# Fitting a nanobody to a polar helix and a strand edge on a DUF402 protein

A surface rich in amides and charges is a hard place to bind. Water already serves those groups well, so a binder must replace each hydrogen bond it displaces while reaching whatever nonpolar surface lies between them. This site, on a DUF402 domain-containing protein from Staphylococcus, posed that problem with a largely polar helix beside a strand edge and a few hydrophobic side chains. All structures and binding effects here were inferred by computation, not observed in experiments.

Target sequence: SRVIQVIVYFHSEYWFNVICMFREDGIYYYCNLSSPFVCDEEALKYIDYDLDIKVYPNGKYHLLDEDEYEQHMNQMNYPHDIDIILRRNVDILQQWIEQKKGPFAPDFIKVWKERYKKIRQY

Starting nanobody (VHH): QVQLVESGGGLVQPGGSLRLSCAASRSNFASYLYGWYRQAPGKERESVASHGSTGVITYADSVKGRFTISRDNAKNTVYLQMNSLKPEDTAVYYCTTRRLLSSDKSWGQGTQVTVSS

Modelled complex:
Amino acid sequence: SRVIQVIVYFHSEYWFNVICMFREDGIYYYCNLSSPFVCDEEALKYIDYDLDIKVYPNGKYHLLDEDEYEQHMNQMNYPHDIDIILRRNVDILQQWIEQKKGPFAPDFIKVWKERYKKIRQY
Amino acid sequence: QVQLVESGGGLVQPGGSLRLSCAASRSNFASYLYGWYRQAPGKERESVASHGSTGVITYADSVKGRFTISRDNAKNTVYLQMNSLKPEDTAVYYCTTRRLLSSDKSWGQGTQVTVSS
Repeated sequence: SRVIQVIVYFHSEYWFNVICMFREDGIYYYCNLSSPFVCDEEALKYIDYDLDIKVYPNGKYHLLDEDEYEQHMNQMNYPHDIDIILRRNVDILQQWIEQKKGPFAPDFIKVWKERYKKIRQY
Repeated sequence: QVQLVESGGGLVQPGGSLRLSCAASRSNFASYLYGWYRQAPGKERESVASHGSTGVITYADSVKGRFTISRDNAKNTVYLQMNSLKPEDTAVYYCTTRRLLSSDKSWGQGTQVTVSS
């Protein structure tokens, strides 16, 4: 279906970003495991760890480009500290999706849509 | 295939405490996400608490500070300690599990918790 609007969620402390895609058939979320962003004068920057999760309007979700999660982690062979952080943040992300927290909350989408309307008016 | 057996429900007075247990029948217990849901009469099943494979814990706002989820990997058991119980906590409590990054859930049979004077 056609994409109507997109909101992108970054957090300074969590190791993922979330793209909220408004399509004709509902809201989809595309989540990417990444380092916390750094903002400089020209760009918002982060490291992509190539672990992506798609969330459907009905709440179902899966890992994109699927090997099993453990198979992916072994193939990437991340440094020990990074591996620990990524695994913890996958755990956090999954729980946010299940509990409708942060960008997955109905109130989050409503609030940001209202802010966007106000900006466009003037 | 995972079998989940809840126990520890019962009748308790407001302000009281109960501890629910959920025994899992399968190996790989440590790599699964476990949670507790509840369903009150005439209402939809709602999430109460979750315990992730790395120890990340989440609670519903309505139970924060009163309920504690914990996991014993050696016993393949997940617990829900419920303190300061209120009549609105009355529900059938279900243990649930899923693999990391899978939205498919397995459910237990449920255990009744009734909070009444």

Numbering runs sequentially along each chain and follows no antibody scheme. In the starting model, the binder's CDR2 lay along the target helix from Arg87 to Gln99. CDR3 reached the target's Lys60 and Tyr61 on the strand, along with a hydrophobic patch that included Ile53, Leu63 and Val90. Each trial made its swaps in the binder and was compared with the incumbent, the best design up to that point.

## 1. Thr58 to Ser

Swapping Thr58 to Ser in CDR2 was predicted to be tolerated, with no clear gain, so the incumbent stayed. Threonine had packed against the target's Gln95 and Gln99 and hydrogen-bonded to Gln95 through both backbone and side chain. Serine kept the side-chain bond and the Gln99 packing but lost the rest, which suggested that the methyl group was dispensable.

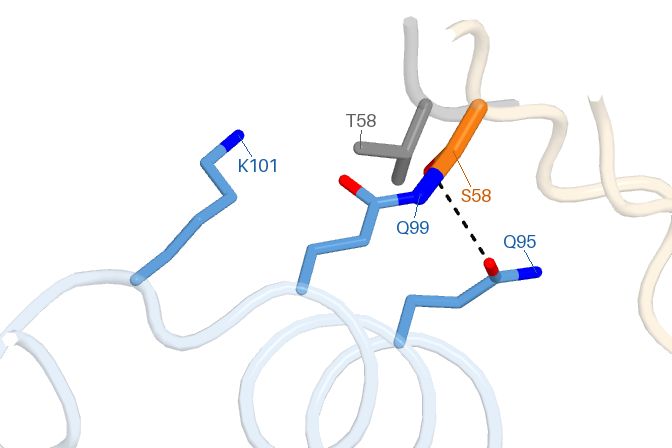
Binder Thr58 to Ser near target Gln95, Gln99 and Lys101, with the old side chain in gray, the new one in orange and target residues in blue. Dashes in these pictures mark polar contacts in a single prediction; only those that persist from model to model count as bonds in the text.

## 2. Asn28 to Asp and Ile57 to Thr

With Asn28 to Asp in CDR1 and Ile57 to Thr in CDR2, the design was expected to be a stronger binder and became the incumbent. Position 28 had no lasting target contact in either form, and position 57 only grazed the target's Gln95. The binder's Ser50, however, gained a hydrogen bond to Gln95. The benefit may have been indirect, and neither swap could be credited alone.

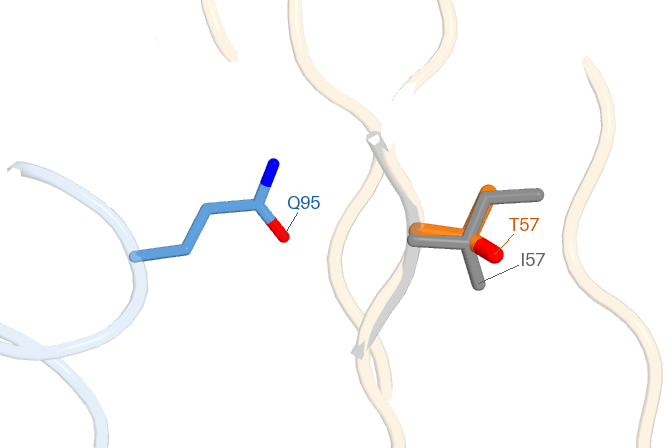
Binder Ile57 to Thr beside target Gln95.

## 3. Gly52 to Arg and Ser103 to Gly

Combining Gly52 to Arg in CDR2 with Ser103 to Gly in CDR3 was predicted to be severely damaging, and the pair was dropped. Gly52 had sat at the edge of contact with the target's Asp91 and Gln95, while Ser103 had packed on target Lys60 and Tyr61 and hydrogen-bonded to the Tyr61 backbone. The variant had no reliable binding pose. Added bulk at 52, the missing hydroxyl at 103, or both could have been responsible.

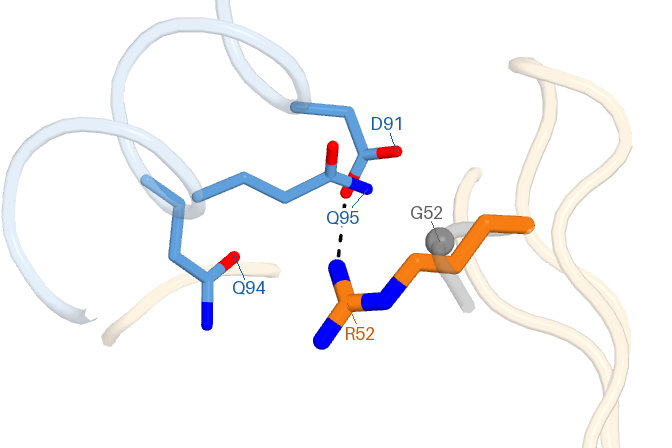
Binder Gly52 to Arg with target Asp91, Gln94 and Gln95.

## 4. Gly52 to Asp

Gly52 to Asp alone was expected to give a far weaker binder and was not kept. Where glycine had brushed the target's Asp91 and Gln95, aspartate left no convincing complex. Since neither charge had fared well here, lack of room or a need for glycine's backbone flexibility seemed likelier than charge alone.

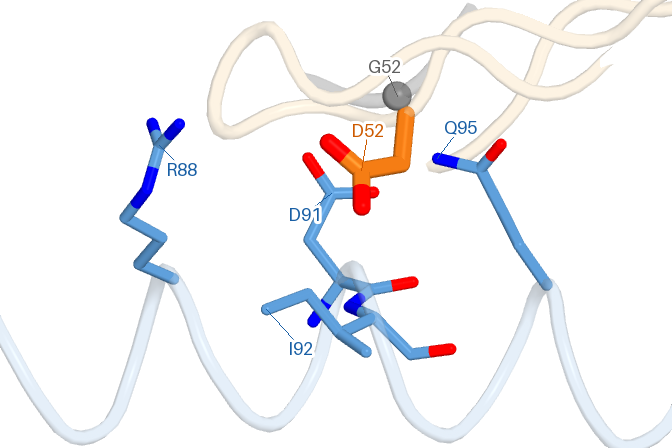
Binder Gly52 to Asp, laid onto the earlier design's pose, with target Arg88, Asp91, Ile92 and Gln95.

## 5. Ser103 to Arg

Ser103 to Arg was predicted to be highly damaging, leaving the incumbent in place. Serine's short side chain had held a hydroxyl against the backbone of the target's Tyr61. With arginine, the binder could not be placed with confidence. A long side chain probably could not reproduce that close approach to the strand.

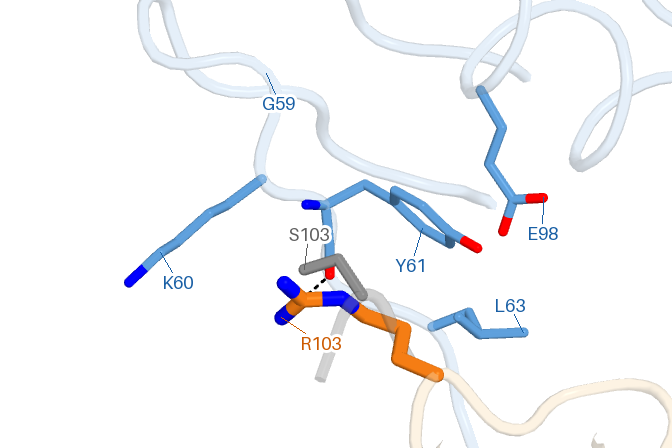
Binder Ser103 to Arg near target Gly59, Lys60, Tyr61, Leu63 and Glu98.

## 6. Thr54 to Met and Val56 to Ser

The design carrying Thr54 to Met and Val56 to Ser, both in CDR2, was expected to be a much weaker binder and was set aside. Thr54 had packed on the target's Arg87, Arg88 and Asp91 and hydrogen-bonded to Asp91. Val56 had covered target Arg88, Asp91 and Ile92, with its backbone bonded to Gln95. No dependable pose remained, perhaps because a hydroxyl partner and a nonpolar contact were removed together.

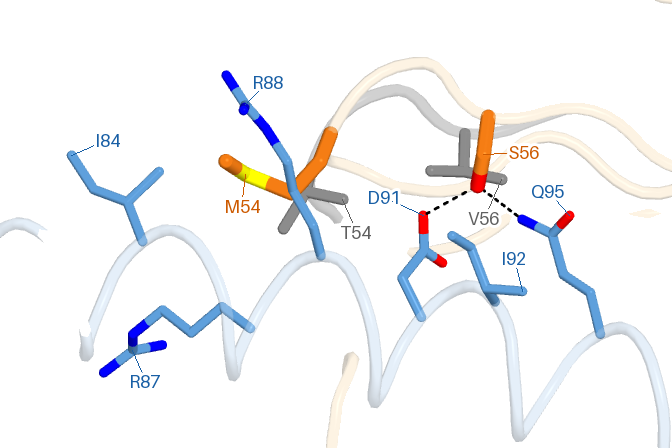
Binder Thr54 to Met and Val56 to Ser along target Ile84, Arg87, Arg88, Asp91, Ile92 and Gln95.

## 7. Val56 to Trp

Val56 to Trp was also predicted to be severely damaging and went no further. Valine had fitted against the target's Ile92 and the neighboring Arg88 and Asp91, whereas tryptophan yielded no trustworthy pose. Hydrophobicity alone seemed insufficient, as the indole was probably too large for a spot suited to a compact, branched side chain.

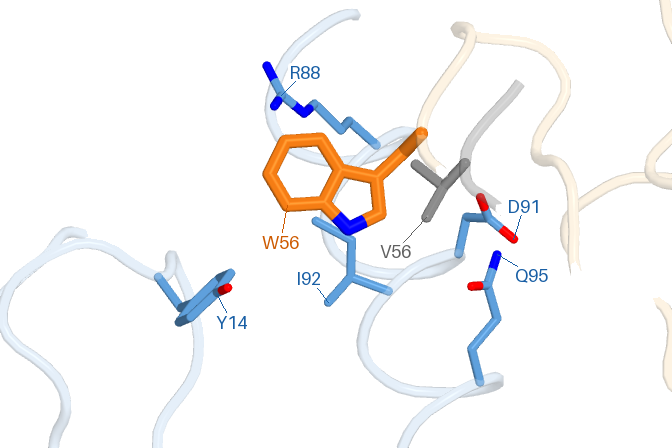
Binder Val56 to Trp among target Tyr14, Arg88, Asp91, Ile92 and Gln95.

## 8. Ser103 to Phe

A far weaker binder was expected from Ser103 to Phe, so serine stayed. The model lost its well-defined pose, leaving no new contacts to inspect. An aromatic ring might look attractive beside the target's Tyr61, but serine had been bonding to that residue's backbone, which a phenyl group cannot do.

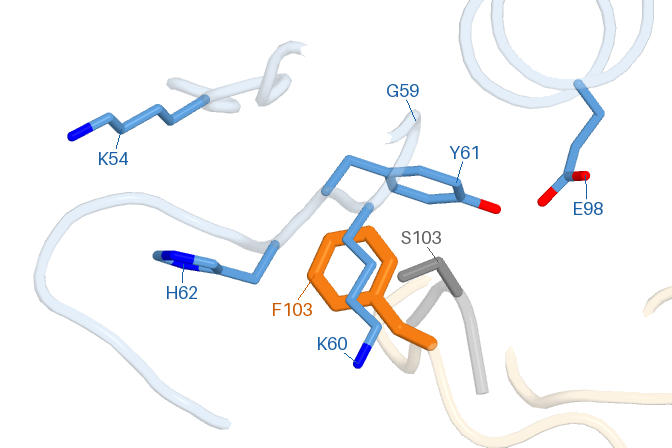
Binder Ser103 to Phe, laid onto the earlier design's pose, with target Lys54, Gly59, Lys60, Tyr61, His62 and Glu98.

## 9. Thr54 to Ile and Lys105 to Glu

Thr54 to Ile, paired with Lys105 to Glu in CDR3, was predicted to be damaging and was rejected. Isoleucine preserved threonine's packing and backbone bond but had no hydroxyl for the target's Asp91. Glu105 gave up lysine's salt bridge to target Glu98, and the binder's Thr58 lost its bonds to target Gln95. New hydrogen bonds from binder Ser53, Leu101 and Ser103, to target Asp91, Leu63 and Tyr61 respectively, apparently did not compensate. The cost could not be divided between the swaps.

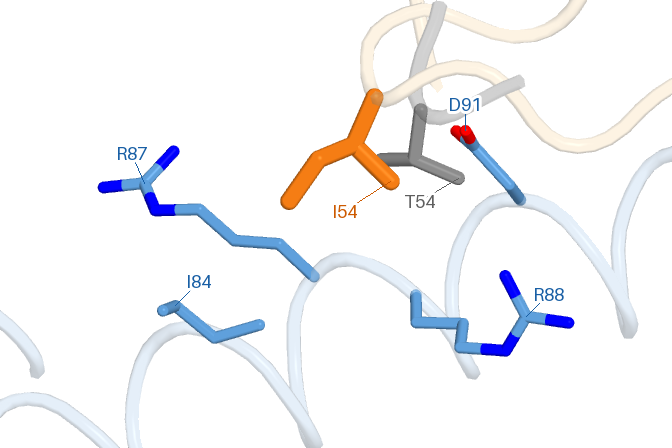
Binder Thr54 to Ile with target Ile84, Arg87, Arg88 and Asp91.

## 10. Val56 to Ser and Ser102 to Thr

Together, Val56 to Ser and Ser102 to Thr in CDR3 were expected to make a much weaker binder, and both were discarded. Ser102 had only skimmed the target's Tyr61 and Gln94 in this incumbent, while Val56 had packed firmly on the helix. The variant found no credible pose. Serine at 56 had now appeared in two heavy predicted losses, which cast suspicion on it, though it was never tried alone.

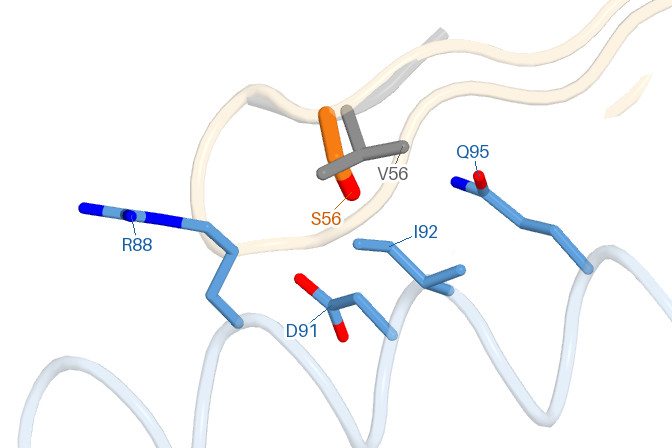
Binder Val56 to Ser facing target Arg88, Asp91, Ile92 and Gln95.

## 11. Arg98 to Ser

Arg98 to Ser in CDR3 was predicted to be advantageous and was carried forward. Arginine had packed on the target's Glu98 and formed a salt bridge with it, whereas serine made only glancing contact with target Gln94. Meanwhile, the binder's Ser103 gained a backbone-to-backbone hydrogen bond with target Tyr61. A smaller residue may have let the loop settle against the strand. Exposed salt bridges often contribute little, and binder Lys105 still paired with Glu98.

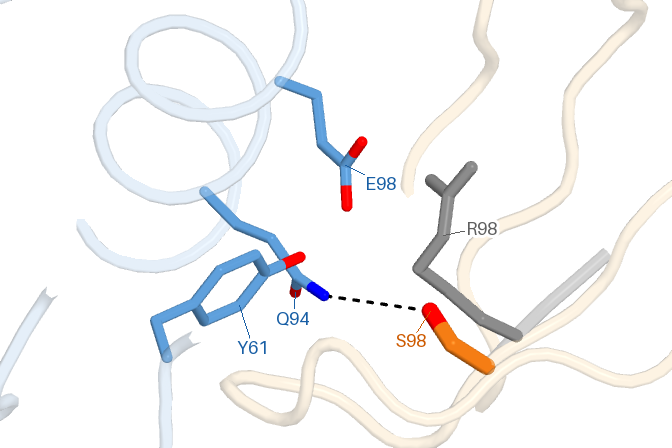
Binder Arg98 to Ser near target Tyr61, Gln94 and Glu98.

## 12. Ser103 to Leu

Ser103 to Leu was expected to produce a far weaker binder and was not adopted. Serine by now engaged the backbone of the target's Tyr61 through both its hydroxyl and its own backbone, while packing on Lys60 and Tyr61. Leucine, like arginine and phenylalanine, left the pose unresolved. These chemically different residues all exceed serine in size and lack its hydroxyl, so either feature could have mattered.

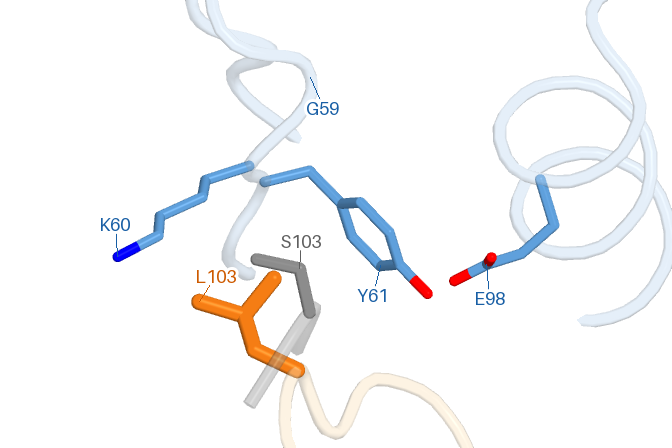
Binder Ser103 to Leu with target Gly59, Lys60, Tyr61 and Glu98.

## 13. His51 to Tyr and Thr54 to Lys

The CDR2 pair His51 to Tyr and Thr54 to Lys was predicted to be damaging, and the incumbent held. Either residue at 51 made only marginal contact with the target's Gln95. Lys54 lost threonine's side-chain bond to target Asp91 and its packing on Arg88, and it put a positive charge near Arg87. Binder Thr58 gained a bond to target Gln99 but lost those to Gln95, which binder Leu33 also stopped packing against. Lysine was the more obvious suspect, though it was not isolated.

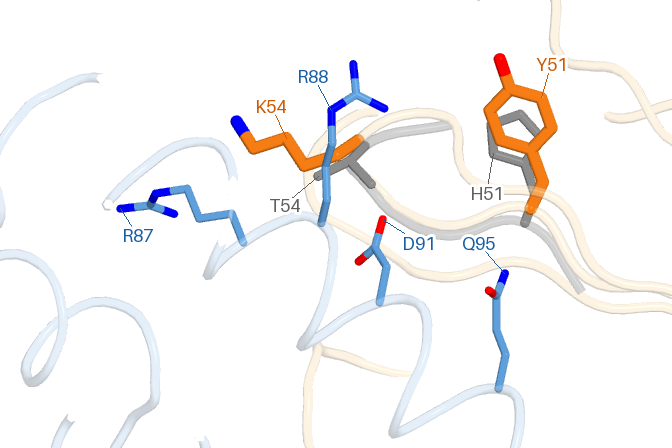
Binder His51 to Tyr and Thr54 to Lys near target Arg87, Arg88, Asp91 and Gln95.

## 14. Ser102 to Asn and Lys105 to Asp

A much weaker binder was expected when Ser102 to Asn accompanied Lys105 to Asp, so neither was retained. In this incumbent, the Ser102 backbone had bonded to the target's Tyr61 and Gln94, and Lys105 had paired with target Glu98. The variant could not be reliably positioned. Replacing lysine with an acid plausibly turned attraction into repulsion, although the swap at 102 might have contributed.

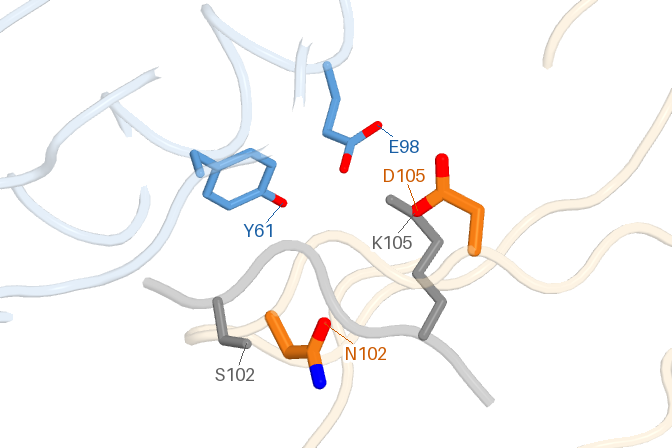
Binder Ser102 to Asn and Lys105 to Asp with target Tyr61 and Glu98.

## 15. Leu33 to Ser and Tyr59 to His

Leu33 to Ser in CDR1 with Tyr59 to His in CDR2 was predicted to be strongly damaging and was dropped. Leucine had packed on the target's Gln94 and Gln95, but serine made no stable contact. His59 formed a backbone bond to target Lys101, where tyrosine had merely brushed Gln99. Binder Ser50 lost its bond to target Gln95, and binder Arg99 its salt bridge to target Glu68. Losing leucine's cover over the glutamines was a plausible but unproven cause.

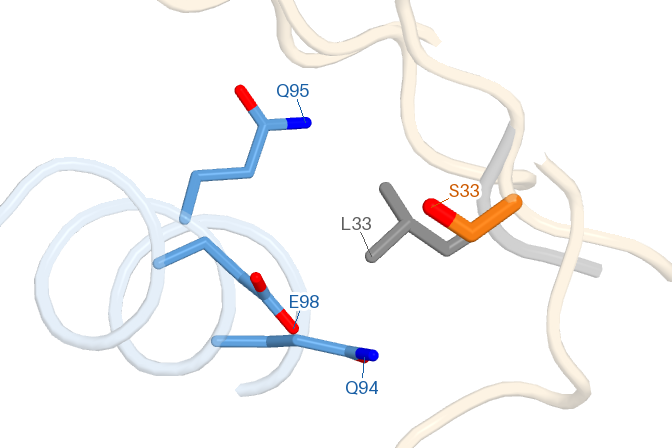
Binder Leu33 to Ser beside target Gln94, Gln95 and Glu98.

## 16. Gly52 to Thr

Gly52 to Thr was expected to be a far weaker binder, and glycine remained. Even this modest, neutral side chain left no believable pose in place of glycine's light contact with the target's Asp91 and Gln95. That supported a steric or backbone requirement, and showed that a residue with little contact can still be hard to replace.

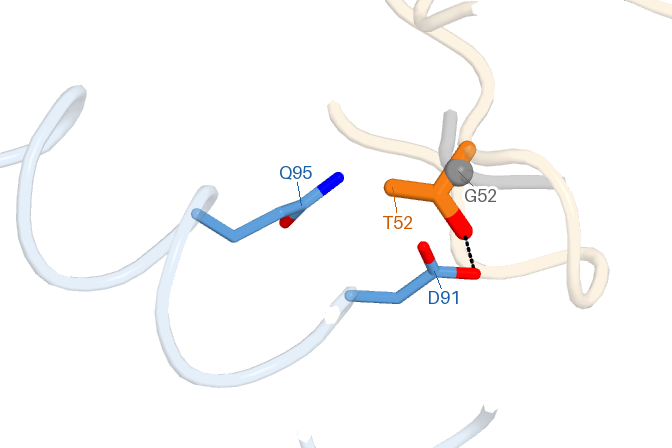
Binder Gly52 to Thr next to target Asp91 and Gln95.

## 17. Asp28 to Asn and Ser98 to Asn

Reverting Asp28 to Asn while swapping Ser98 to Asn was predicted to be tolerated, without displacing the incumbent. Position 28 again made no persistent contact. Asn98 hydrogen-bonded to the target's Tyr61 and Glu98, where serine had only grazed Gln94. The new bonds may simply have repaid the cost of removing water, or the two swaps may have offset each other.

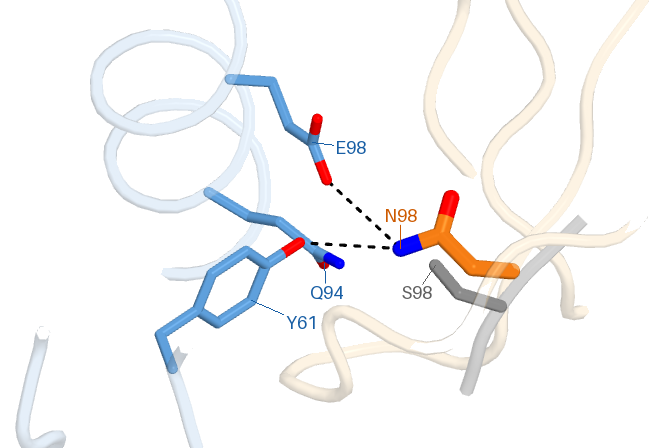
Binder Ser98 to Asn among target Tyr61, Gln94 and Glu98.

## 18. Leu100 to Val

Leu100 to Val in CDR3 was expected to be a stronger binder and became the incumbent. Both side chains packed on the target's Tyr69, so the contacts did not explain the gain. A shorter, beta-branched residue might have steadied the loop while preserving nonpolar contact with the ring.

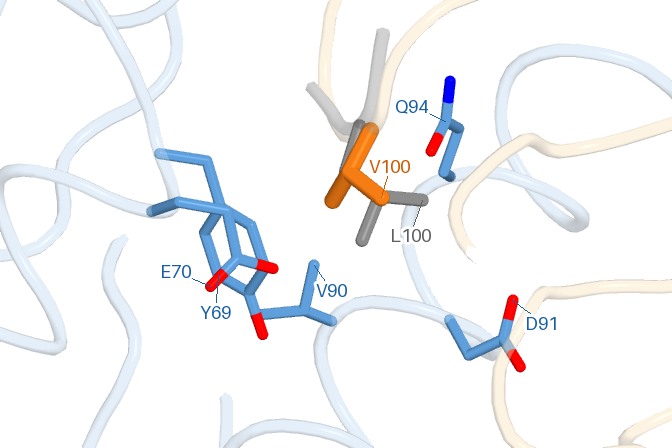
Binder Leu100 to Val with target Tyr69, Glu70, Val90, Asp91 and Gln94.

## 19. Ser102 to Asn

On its own, Ser102 to Asn was predicted to be tolerated, and the incumbent was unchanged. Serine's backbone bonds to the target's Tyr61 and Gln94 faded to slight contact, apparently at little cost. This pointed toward Asp105 as the main problem in trial 14, with the caveat that position 100 had changed in between.

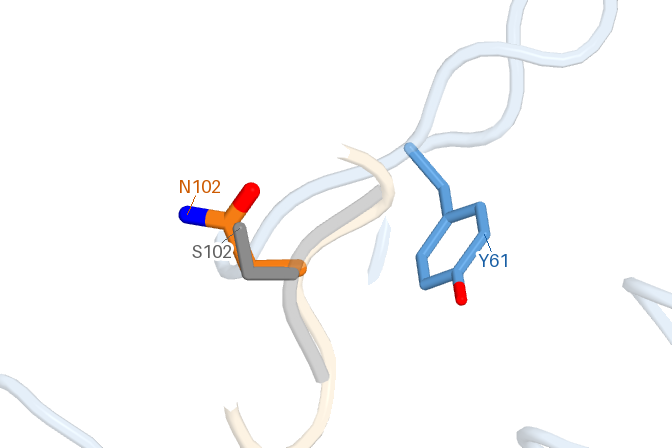
Binder Ser102 to Asn beside target Tyr61.

## What the target wants from a binder

The best design came from trial 18 and carried Asn28 to Asp, Ile57 to Thr, Arg98 to Ser and Leu100 to Val. It was expected to be a much stronger binder than the starting nanobody, although its modelled interface was only moderately confident.

Final sequence: QVQLVESGGGLVQPGGSLRLSCAASRSDFASYLYGWYRQAPGKERESVASHGSTGVTTYADSVKGRFTISRDNAKNTVYLQMNSLKPEDTAVYYCTTSRVLSSDKSWGQGTQVTVSS

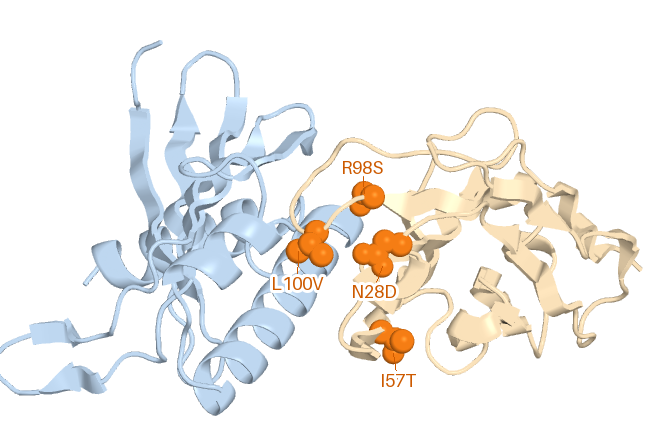
The whole final complex, with the target in pale blue, the binder in pale orange and side chains that differ from the start as orange spheres.

Along the helix, the predictions favored a close-fitting CDR2: glycine at binder position 52, a threonine hydroxyl at 54 for the target's Asp91, and a compact nonpolar residue at 56 against target Ile92. Binder Ser50 and Thr58 supplied hydrogen bonds to target Gln95 and Gln99, with serine also acceptable at 58, while binder Leu33 covered Gln94 and Gln95.

In CDR3, they favored serine at 103 against the target's Tyr61 backbone, a small neutral polar residue at 98, and valine at 100 against target Tyr69. Binder Leu101 packed into the patch of target Leu51, Ile53, Leu63 and Val90, and binder Arg99 paired with target Glu68, though neither position was varied. Lysine at 105 complemented target Glu98.

The clearest things to avoid, by these predictions, were replacing binder Gly52, enlarging Ser103 and putting a bulky ring at 56. Evidence from paired swaps also argued, less firmly, against serine at 33 or 56, losing the hydroxyl at 54, and an acid at 105. Overall, the models favored small side chains that let the loops lie close to the target over larger ones offering extra contacts.